# Editing a minibinder against an alphaproteobacterial response regulator

The target is a response regulator from Alphaproteobacteria.

Target sequence: MQDLRPLHSTPLRIFCVEDNPLIVCHLEMMIEDMGHRFVGSTESFADLQNHVDPSAIDCALVDIDLCDGATGPQAVAWLAANGIPSAFVTGQELTAEQHSSGVVCTIGKPVTAPSLATSLAALARALDGNRTTSHCRDSIPLVQTSETTPALR

Starting minibinder: SEEELVERIYAFFFERALARERRRHPDLSPAELERRAEEQQDADMPTPLAYLRERGLLDRFLR

Here is the predicted structure of the unmutated complex.
């Protein structure tokens, strides 16, 4: 009936949509240092939607500019449709239009441990809100246009 | 040596930054793309490199 349990940090399964491999490596190390689990990365929205299993992901960190264009907002929308809250990682302030993409929060570059931790807490809250609705997320089942390409570098 | 590794990481990321700017702005001149890539590298690189260096993880990223 009542959710009076103390807050506890459950390890999050965190995915990165980012085409800069140094940033991916840095994020991976910080994620693991915080006791969370880095579950993968991809460099484009096309690869995300065609090759990544959303059921393996609790939340995501998404760059606005990817190797297939400025598709970060589309990636956020796709992830949100799968019940996966996301944060942008960006070097500049978001436009009002980017705020309306459904992203939970932003992390400014350069990413620091405190800013990442704050953003993961927000993502964890959003994740809990998604899971308390009467509708579970659906997997994205249908479109398969290319082979799986793992994130590299 | 660590210095050689850092130099290779910078060179690698310059090339990726340049390729990214070229994809995003195919109408800009090569000189303008290079300037953008250099600015991006200068803004983005120092913090991740310092983090990885402090933890002894630069080798993991590049040989």
């Amino acid at each position: 009936m009542q959710d009076l349990r103390p807050l506890h940090s459950t390890p999050l399964r965190i995915f990165c949509v980012e085409d800069n491999p140094l940033i991916v490596c840095h994020l991976e190390m910080m994620i693991e240092d915080m006791g969370h689990r880095f579950v993968g990365s991809t460099e484009s929205f096309a690869d995300l939607q065609n090759h990544v299993d959303p059921s393996a992901i609790d939340c995501a960190l998404v760059d606005i500019d990817l190797c297939d264009g400025a598709t970060g907002p589309q990636a956020v929308a796709w992830l949100a449709a799968n019940g996966i809250p996301s944060a942008f990682v960006t070097g500049q302030e978001l436009t009002a239009e980017q705020h309306s993409s459904g992203v939970v929060c932003t992390i400014g570059k350069p990413v620091t441990a405190p800013s990442l931790a704050t953003s993961l807490a927000a993502l964890a809250r959003a994740l809990d809100g998604n899971r308390t609705t009467s509708h579970c997320r659906d997997s994205i089942p249908l479109v398969q246009t290319s082979e799986t390409t793992p994130a590299l570098r | 040596s660590e210095e050689e590794l850092v130099e290779r990481i910078y060179a690698f990321f310059f090339e990726r930054a340049l390729a990214r700017e070229r994809r995003r702005h195919p109408d800009l001149s090569p000189a303008e793309l290079e300037r953008r890539a250099e600015e991006q590298q200068d803004a983005d690189m120092p913090t991740p490199l310092a983090y990885l260096r402090e933890r002894g993880l630069l080798d993991r990223f590049l040989r």

Every structure and outcome here is a computed prediction, and none has been checked by experiment.

Mutant 1. Engineered into the starting design, R23F+R60F is predicted to loosen binding. The edits replace charged arginines in binder helices 1 and 3 with aromatic rings. Neither design has a reliable position on the target, so contacts cannot explain the decline. The starting design remains the parent, meaning the best design so far and the base for the next mutant.

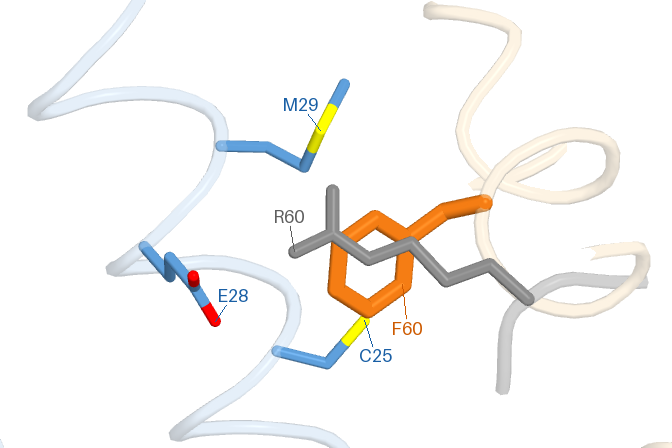
R60F near target Cys25, Glu28 and Met29, with the old side chain gray, the new one orange and target residues blue. In every panel, a dashed line is a polar contact in that particular model; only those that persist from model to model count as bonds in the text.

Mutant 2. When T47S+L52I is introduced into the parent, predicted binding declines. Both are conservative changes in binder helix 2, one removing a methyl group and the other moving a branch closer to the backbone. The binder's placement stays uncertain, and the edits are dropped.

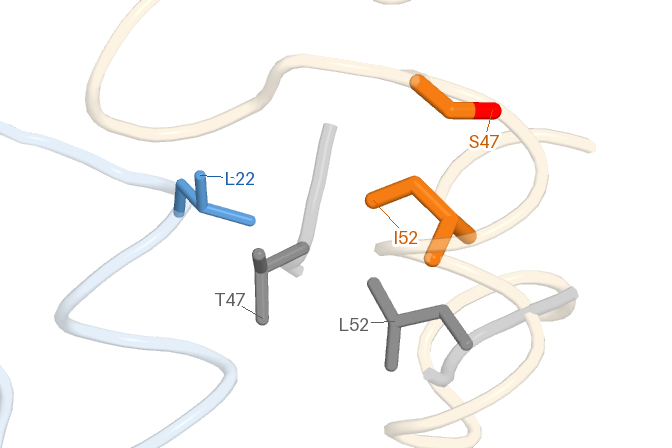
T47S+L52I near target Leu22, with the old binder laid onto the new pose.

Mutant 3. With F13W+L49K, the binder is expected to grip the target worse. The first edit enlarges a ring in helix 1, and the second puts a charge at a hydrophobic position in helix 2. There are still no trustworthy contacts to interpret, and neither edit can be blamed alone. The parent is unchanged.

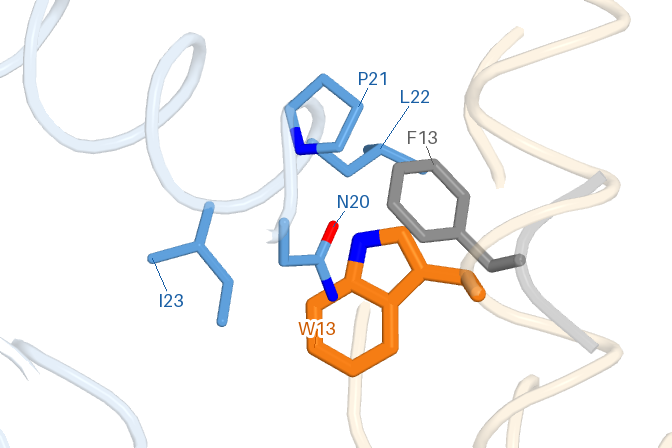
F13W beside target Asn20, Pro21, Leu22 and Ile23.

Mutant 4. Our model suggests that R16D+R23F hinders recognition of the target. Binder helix 1 loses two arginines, one to an acid and one to a ring, and no dependable complex emerges. Both mutants carrying R23F have fared worse, though always with a second edit. This pair is also discarded.

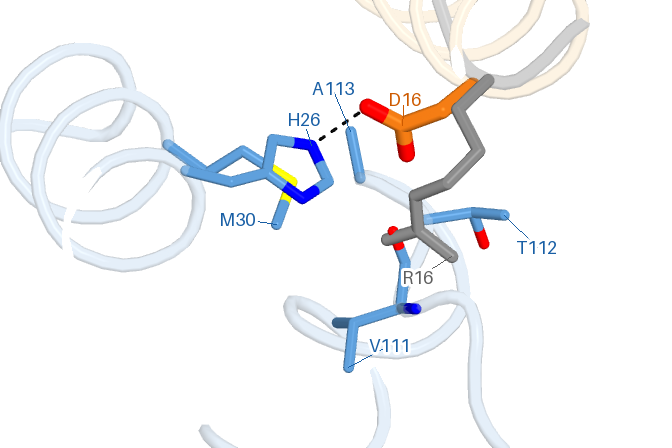
R16D with target His26, Met30, Val111, Thr112 and Ala113, the old binder laid onto the new pose.

Mutant 5. With F13W+D59G, the predicted association with the target improves. The binder now takes up a credible position, with Trp13 in helix 1 resting against target Pro21 and Leu22, nonpolar side chains that suit a broad indole ring. Gly59, in helix 3, makes no lasting contact, although removing an acid and freeing the backbone could matter indirectly. Since F13W also appeared in the weaker mutant 3, its partner edit evidently matters, and the credit belongs to the pair. This mutant becomes the parent.

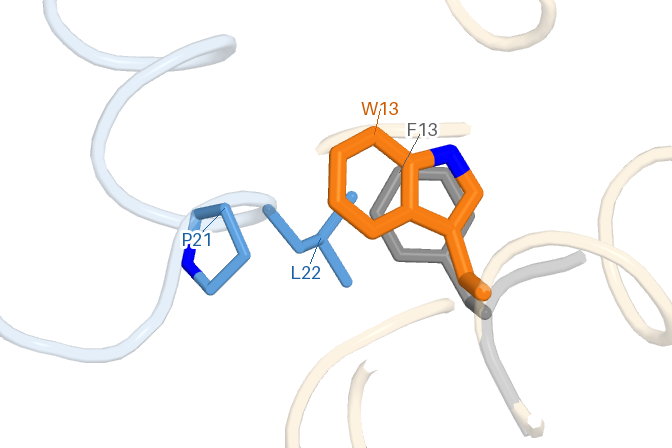
F13W against target Pro21 and Leu22, with the old binder laid onto the new pose.

Mutant 6. Engineered into the new parent, R60F is predicted to loosen binding sharply. Arg60 in binder helix 3 lies against target Met29, and with phenylalanine there the binder can no longer be placed reliably. A ring might seem a natural partner for methionine, so the contact alone does not explain the loss. Arginine's flexibility or charge may matter here, and it is retained.

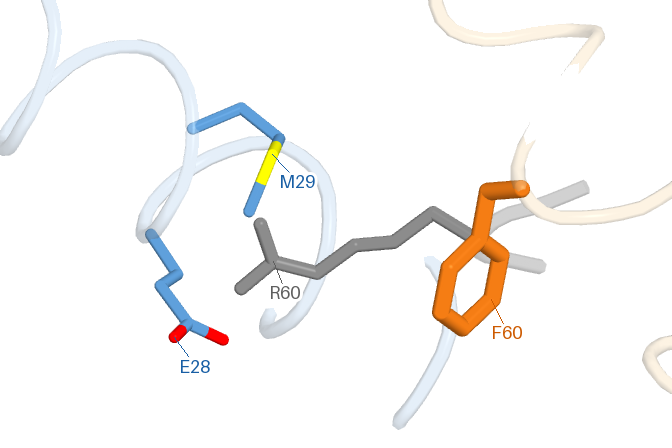
R60F near target Glu28 and Met29, with the mutant laid onto the parent's pose.

Mutant 7. When Y51M is introduced, predicted binding holds steady. Tyr51 in binder helix 2 covers target His26, Met29 and Met30 and hydrogen-bonds to Asp33. Methionine keeps the packing but gives up the hydrogen bond. Elsewhere, binder Arg23 gains a hydrogen bond to the backbone of target Cys67, Arg24 a salt bridge with target Asp65, and Leu52 a contact with target Cys25. Meanwhile binder Trp13 leaves target Leu22, and Arg60 leaves target Met29. These shifts may offset one another, and the tie suggests that the tyrosine hydroxyl is dispensable. The parent keeps Tyr51.

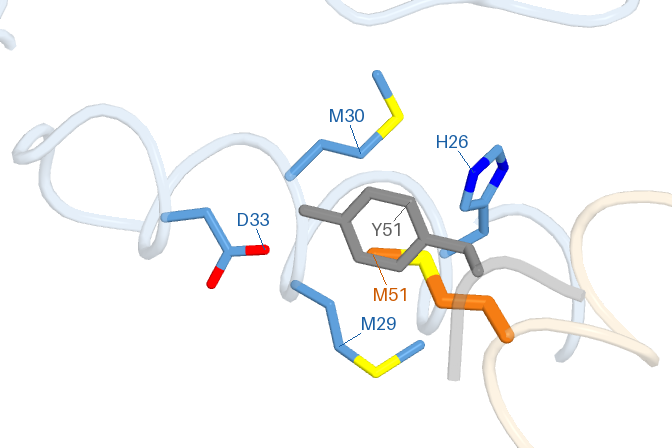
Y51M among target His26, Met29, Met30 and Asp33.

Mutant 8. With M45K, the binder is expected to grip the target worse. Met45 in binder helix 2 touches target Leu22, and the lysine mutant has no well-defined position. Lysine is similar in length but ends in a charge, which is probably costly to shield from water against a leucine. Met45 stays.

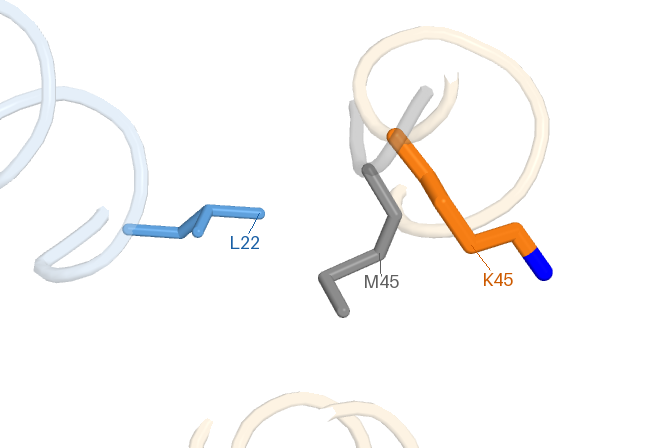
M45K beside target Leu22, with the mutant laid onto the parent's pose.

Mutant 9. Our model suggests that D44L+R60K greatly hinders recognition. Binder Asp44, in helix 2, hydrogen-bonds to target Asn20, which a leucine side chain cannot do. Lys60 keeps the charge of the arginine that touches target Met29, but is shorter and lacks its flat guanidinium group. The complex becomes uncertain, either edit could be responsible, and both are dropped.

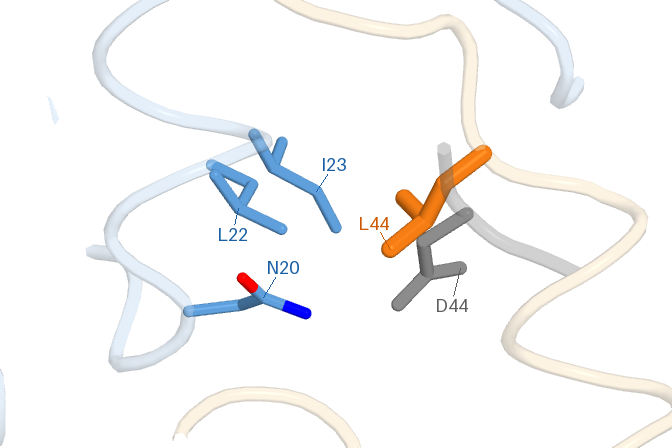
D44L near target Asn20, Leu22 and Ile23.

Mutant 10. With R16I+R23I, the modelled association deteriorates. In the parent, these helix 1 arginines lie against target Pro21 and Cys67 respectively, while the mutant finds no convincing placement. Arginine can pack with its long stem and leave its charge in water, a reach that short, branched isoleucine may be unable to match. Both arginines remain.

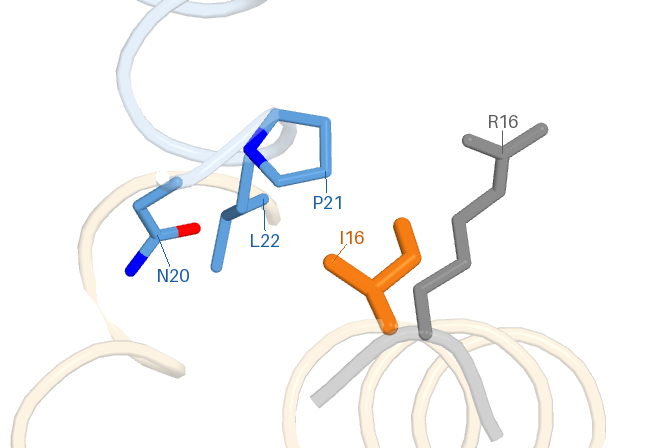
R16I near target Asn20, Pro21 and Leu22, with the mutant laid onto the parent's pose.

Mutant 11. Engineered into the parent, M45R+P48G is predicted to loosen binding severely. In binder helix 2, Met45 meets target Leu22, and Pro48 meets both Leu22 and His26. The mutant cannot be docked with confidence. Arginine puts a charge where lysine already fared poorly, and glycine removes a packing surface while making the backbone more flexible. Both plausibly contribute, and neither is kept.

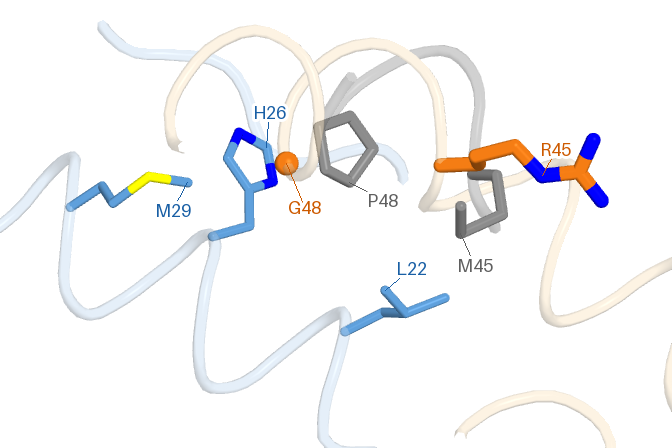
M45R+P48G with target Leu22, His26 and Met29.

Mutant 12. When P48K+Y51L is introduced, predicted binding declines steeply. The parent's Pro48 and Tyr51 together cover target Leu22, His26, Met29 and Met30, and the mutant has no reliable binding mode. Lysine brings a charge to this largely nonpolar surface. Leucine loses the hydrogen bond to target Asp33, but so did methionine without harm, making the charge or leucine's shorter, branched shape likelier causes. The parent stands.

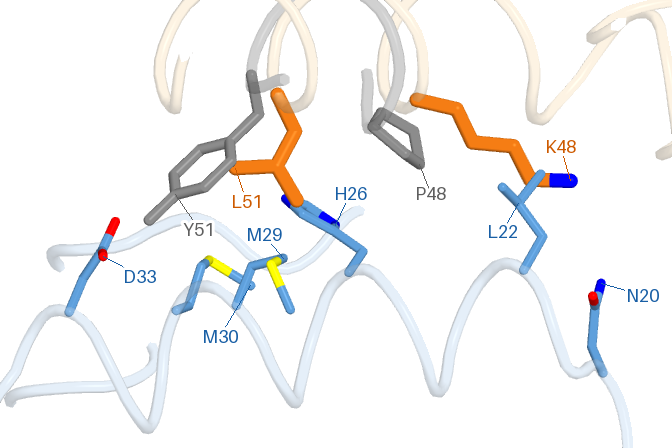
P48K+Y51L with target Asn20, Leu22, His26, Met29, Met30 and Asp33, the mutant laid onto the parent's pose.

Mutant 13. With R16N+R60K, the binder is expected to grip the target worse. Both edits shorten binder arginines, one touching target Pro21 and the other target Met29, and the placement becomes doubtful. Lost reach would fit the earlier changes at these positions, but neither edit is tested alone. Both are set aside.

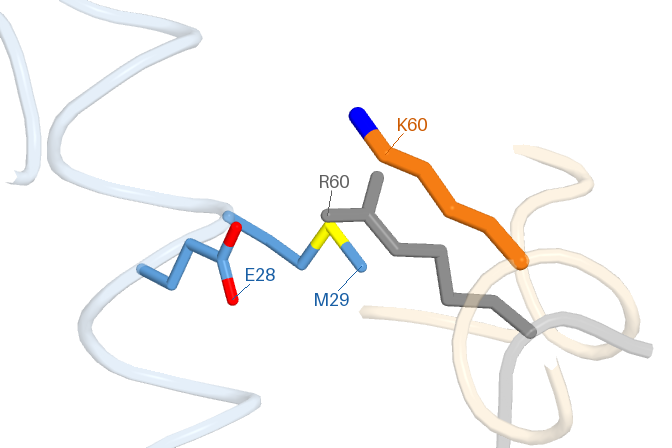
R60K near target Glu28 and Met29.

Mutant 14. Our model suggests that P48F greatly enhances recognition. Where binder Pro48 touches only target Leu22 and His26, phenylalanine extends to Cys25 and Met29 as well. The ring appears to fill space along the target helix that proline leaves open, and this time a single edit earns the credit. Its neighbors adjust: binder Trp13 gains target Cys25, Asp44 gains target Ile23, and Tyr51 moves its hydrogen bond from target Asp33 to the backbone of Met29. Binder Phe61 leaves target Leu22, and Arg60 leaves target Met29, so that arginine contact is evidently not essential. This mutant is the new parent.

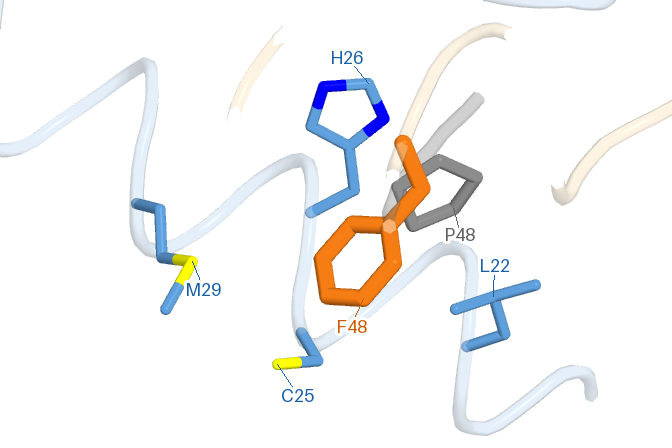
P48F against target Leu22, Cys25, His26 and Met29.

Mutant 15. With Y51N+F61Y, the predicted association deteriorates markedly. In the parent, binder Tyr51 covers target His26, Met29 and Met30, and Phe61 in helix 3 touches target Cys25 and Met29. The mutant has no dependable position. Small, polar asparagine probably cannot supply the cover that tyrosine or methionine gives, and a new hydroxyl at position 61 may be awkward beside nonpolar residues. The two effects cannot be separated, and both edits are dropped.

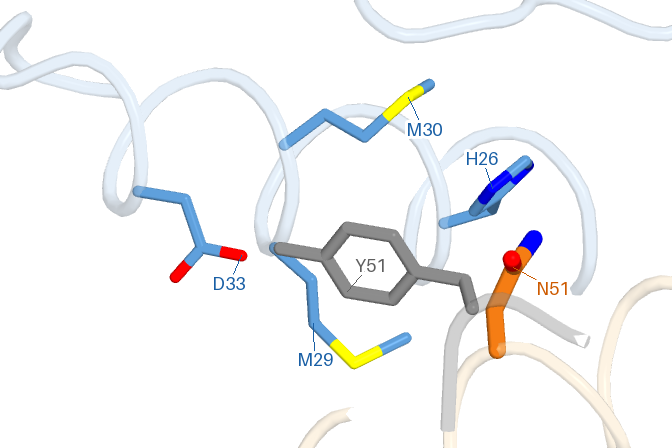
Y51N among target His26, Met29, Met30 and Asp33.

Mutant 16. Engineered into the parent, D44E+L57R is predicted to tighten binding. Binder Glu44, one methylene longer than aspartate, gives up the hydrogen bond to target Asn20, keeps contact with Ile23 and reaches Pro110. In helix 3, Leu57 has no persistent target contact, whereas arginine forms a salt bridge with target Asp33. Binder Tyr51 also lets go of target Met29 and hydrogen-bonds to Asp33 again. Added reach and complementary charge are both plausible sources of the gain, and the two edits go forward together.

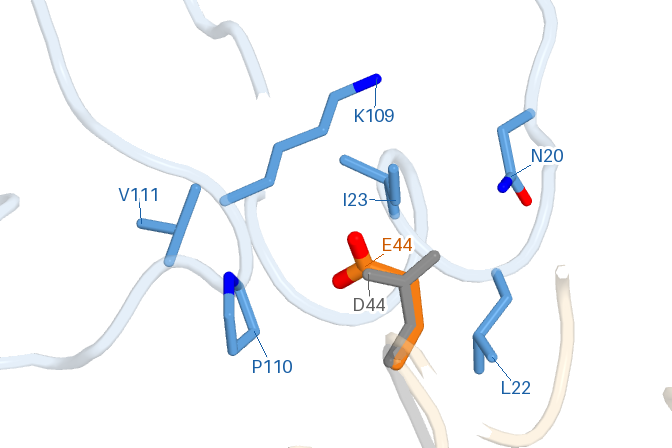
D44E with target Asn20, Leu22, Ile23, Lys109, Pro110 and Val111.

Mutant 17. When F48L+R57L is introduced, predicted binding declines sharply. Binder Leu48 touches target Leu22 and His26 but, like the original proline, misses Cys25 and Met29. Returning position 57 to leucine removes its salt bridge with target Asp33. Either loss could count, but together with mutant 14 this suggests that position 48 needs size and shape as well as hydrophobicity. The parent keeps Phe48 and Arg57.

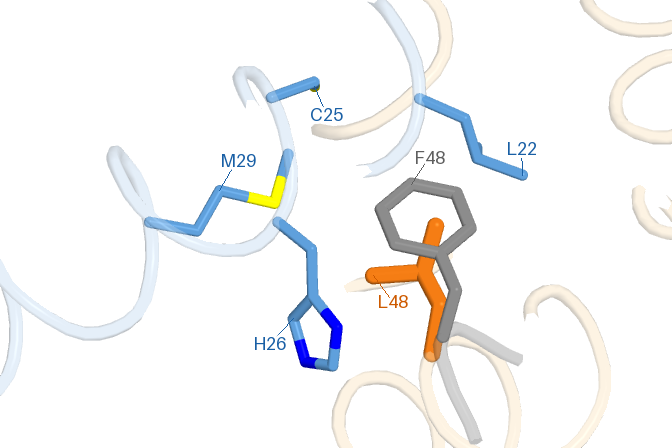
F48L beside target Leu22, Cys25, His26 and Met29.

Mutant 18. With T47N, the binder is expected to grip the target about the same. Asparagine in binder helix 2 keeps threonine's contact with target Pro110 and adds a hydrogen bond to the backbone of Val111. That bond may simply replace one made with water, leaving little net benefit. Thr47 is retained.

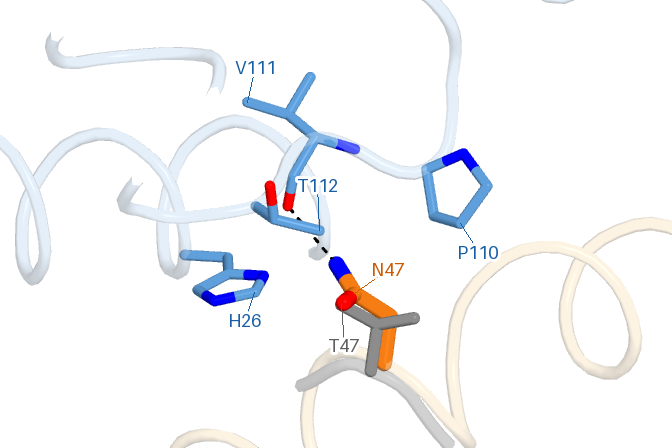
T47N near target His26, Pro110, Val111 and Thr112.

The best design overall is mutant 16, which carries F13W+D44E+P48F+L57R+D59G. It has a confidently modelled interface and is predicted to bind far better than the starting design.

Final minibinder: SEEELVERIYAFWFERALARERRRHPDLSPAELERRAEEQQDAEMPTFLAYLRERGRLGRFLR

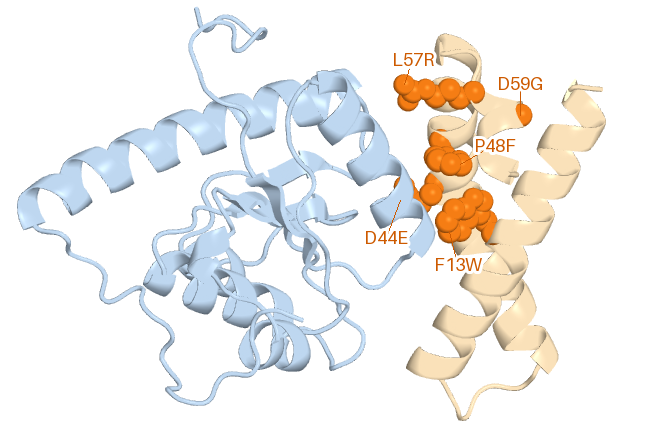
The final complex, with the target pale blue, the binder pale orange and side chains that differ from the start as orange spheres.

The predictions favor a binder that covers the largely nonpolar target helix from Pro21 to Met30. The clearest preference is for a large ring at binder position 48, where phenylalanine spans target Leu22, Cys25, His26 and Met29. Around it, binder Trp13 covers target Pro21, Leu22 and Cys25, Met45 meets target Leu22, and Leu52 meets target Met29. Position 51, over target His26 and Met30, appears to need a long or broad hydrophobic side chain, either tyrosine or methionine. Binder Glu44 and Thr47 extend the packing to target Pro110.

Around this core, the favored design uses long polar side chains. Binder Arg55 and Arg57 pair with target Asp33, Arg20 and Arg24 with target Asp19, and Arg23 with target Glu43. Binder Gln40 hydrogen-bonds to target Asn20, and Arg24 to the backbone of target Leu66. None of these links is tested in isolation.

The predictions disfavor a positive charge at binder position 45 and phenylalanine at 60. Less certainly, since the evidence comes from paired edits, they disfavor smaller or charged residues at 48, leucine or asparagine at 51, and replacing the arginines at 16, 23 and 60. They give more support to filling the nonpolar surface well than to adding a lone hydrogen bond.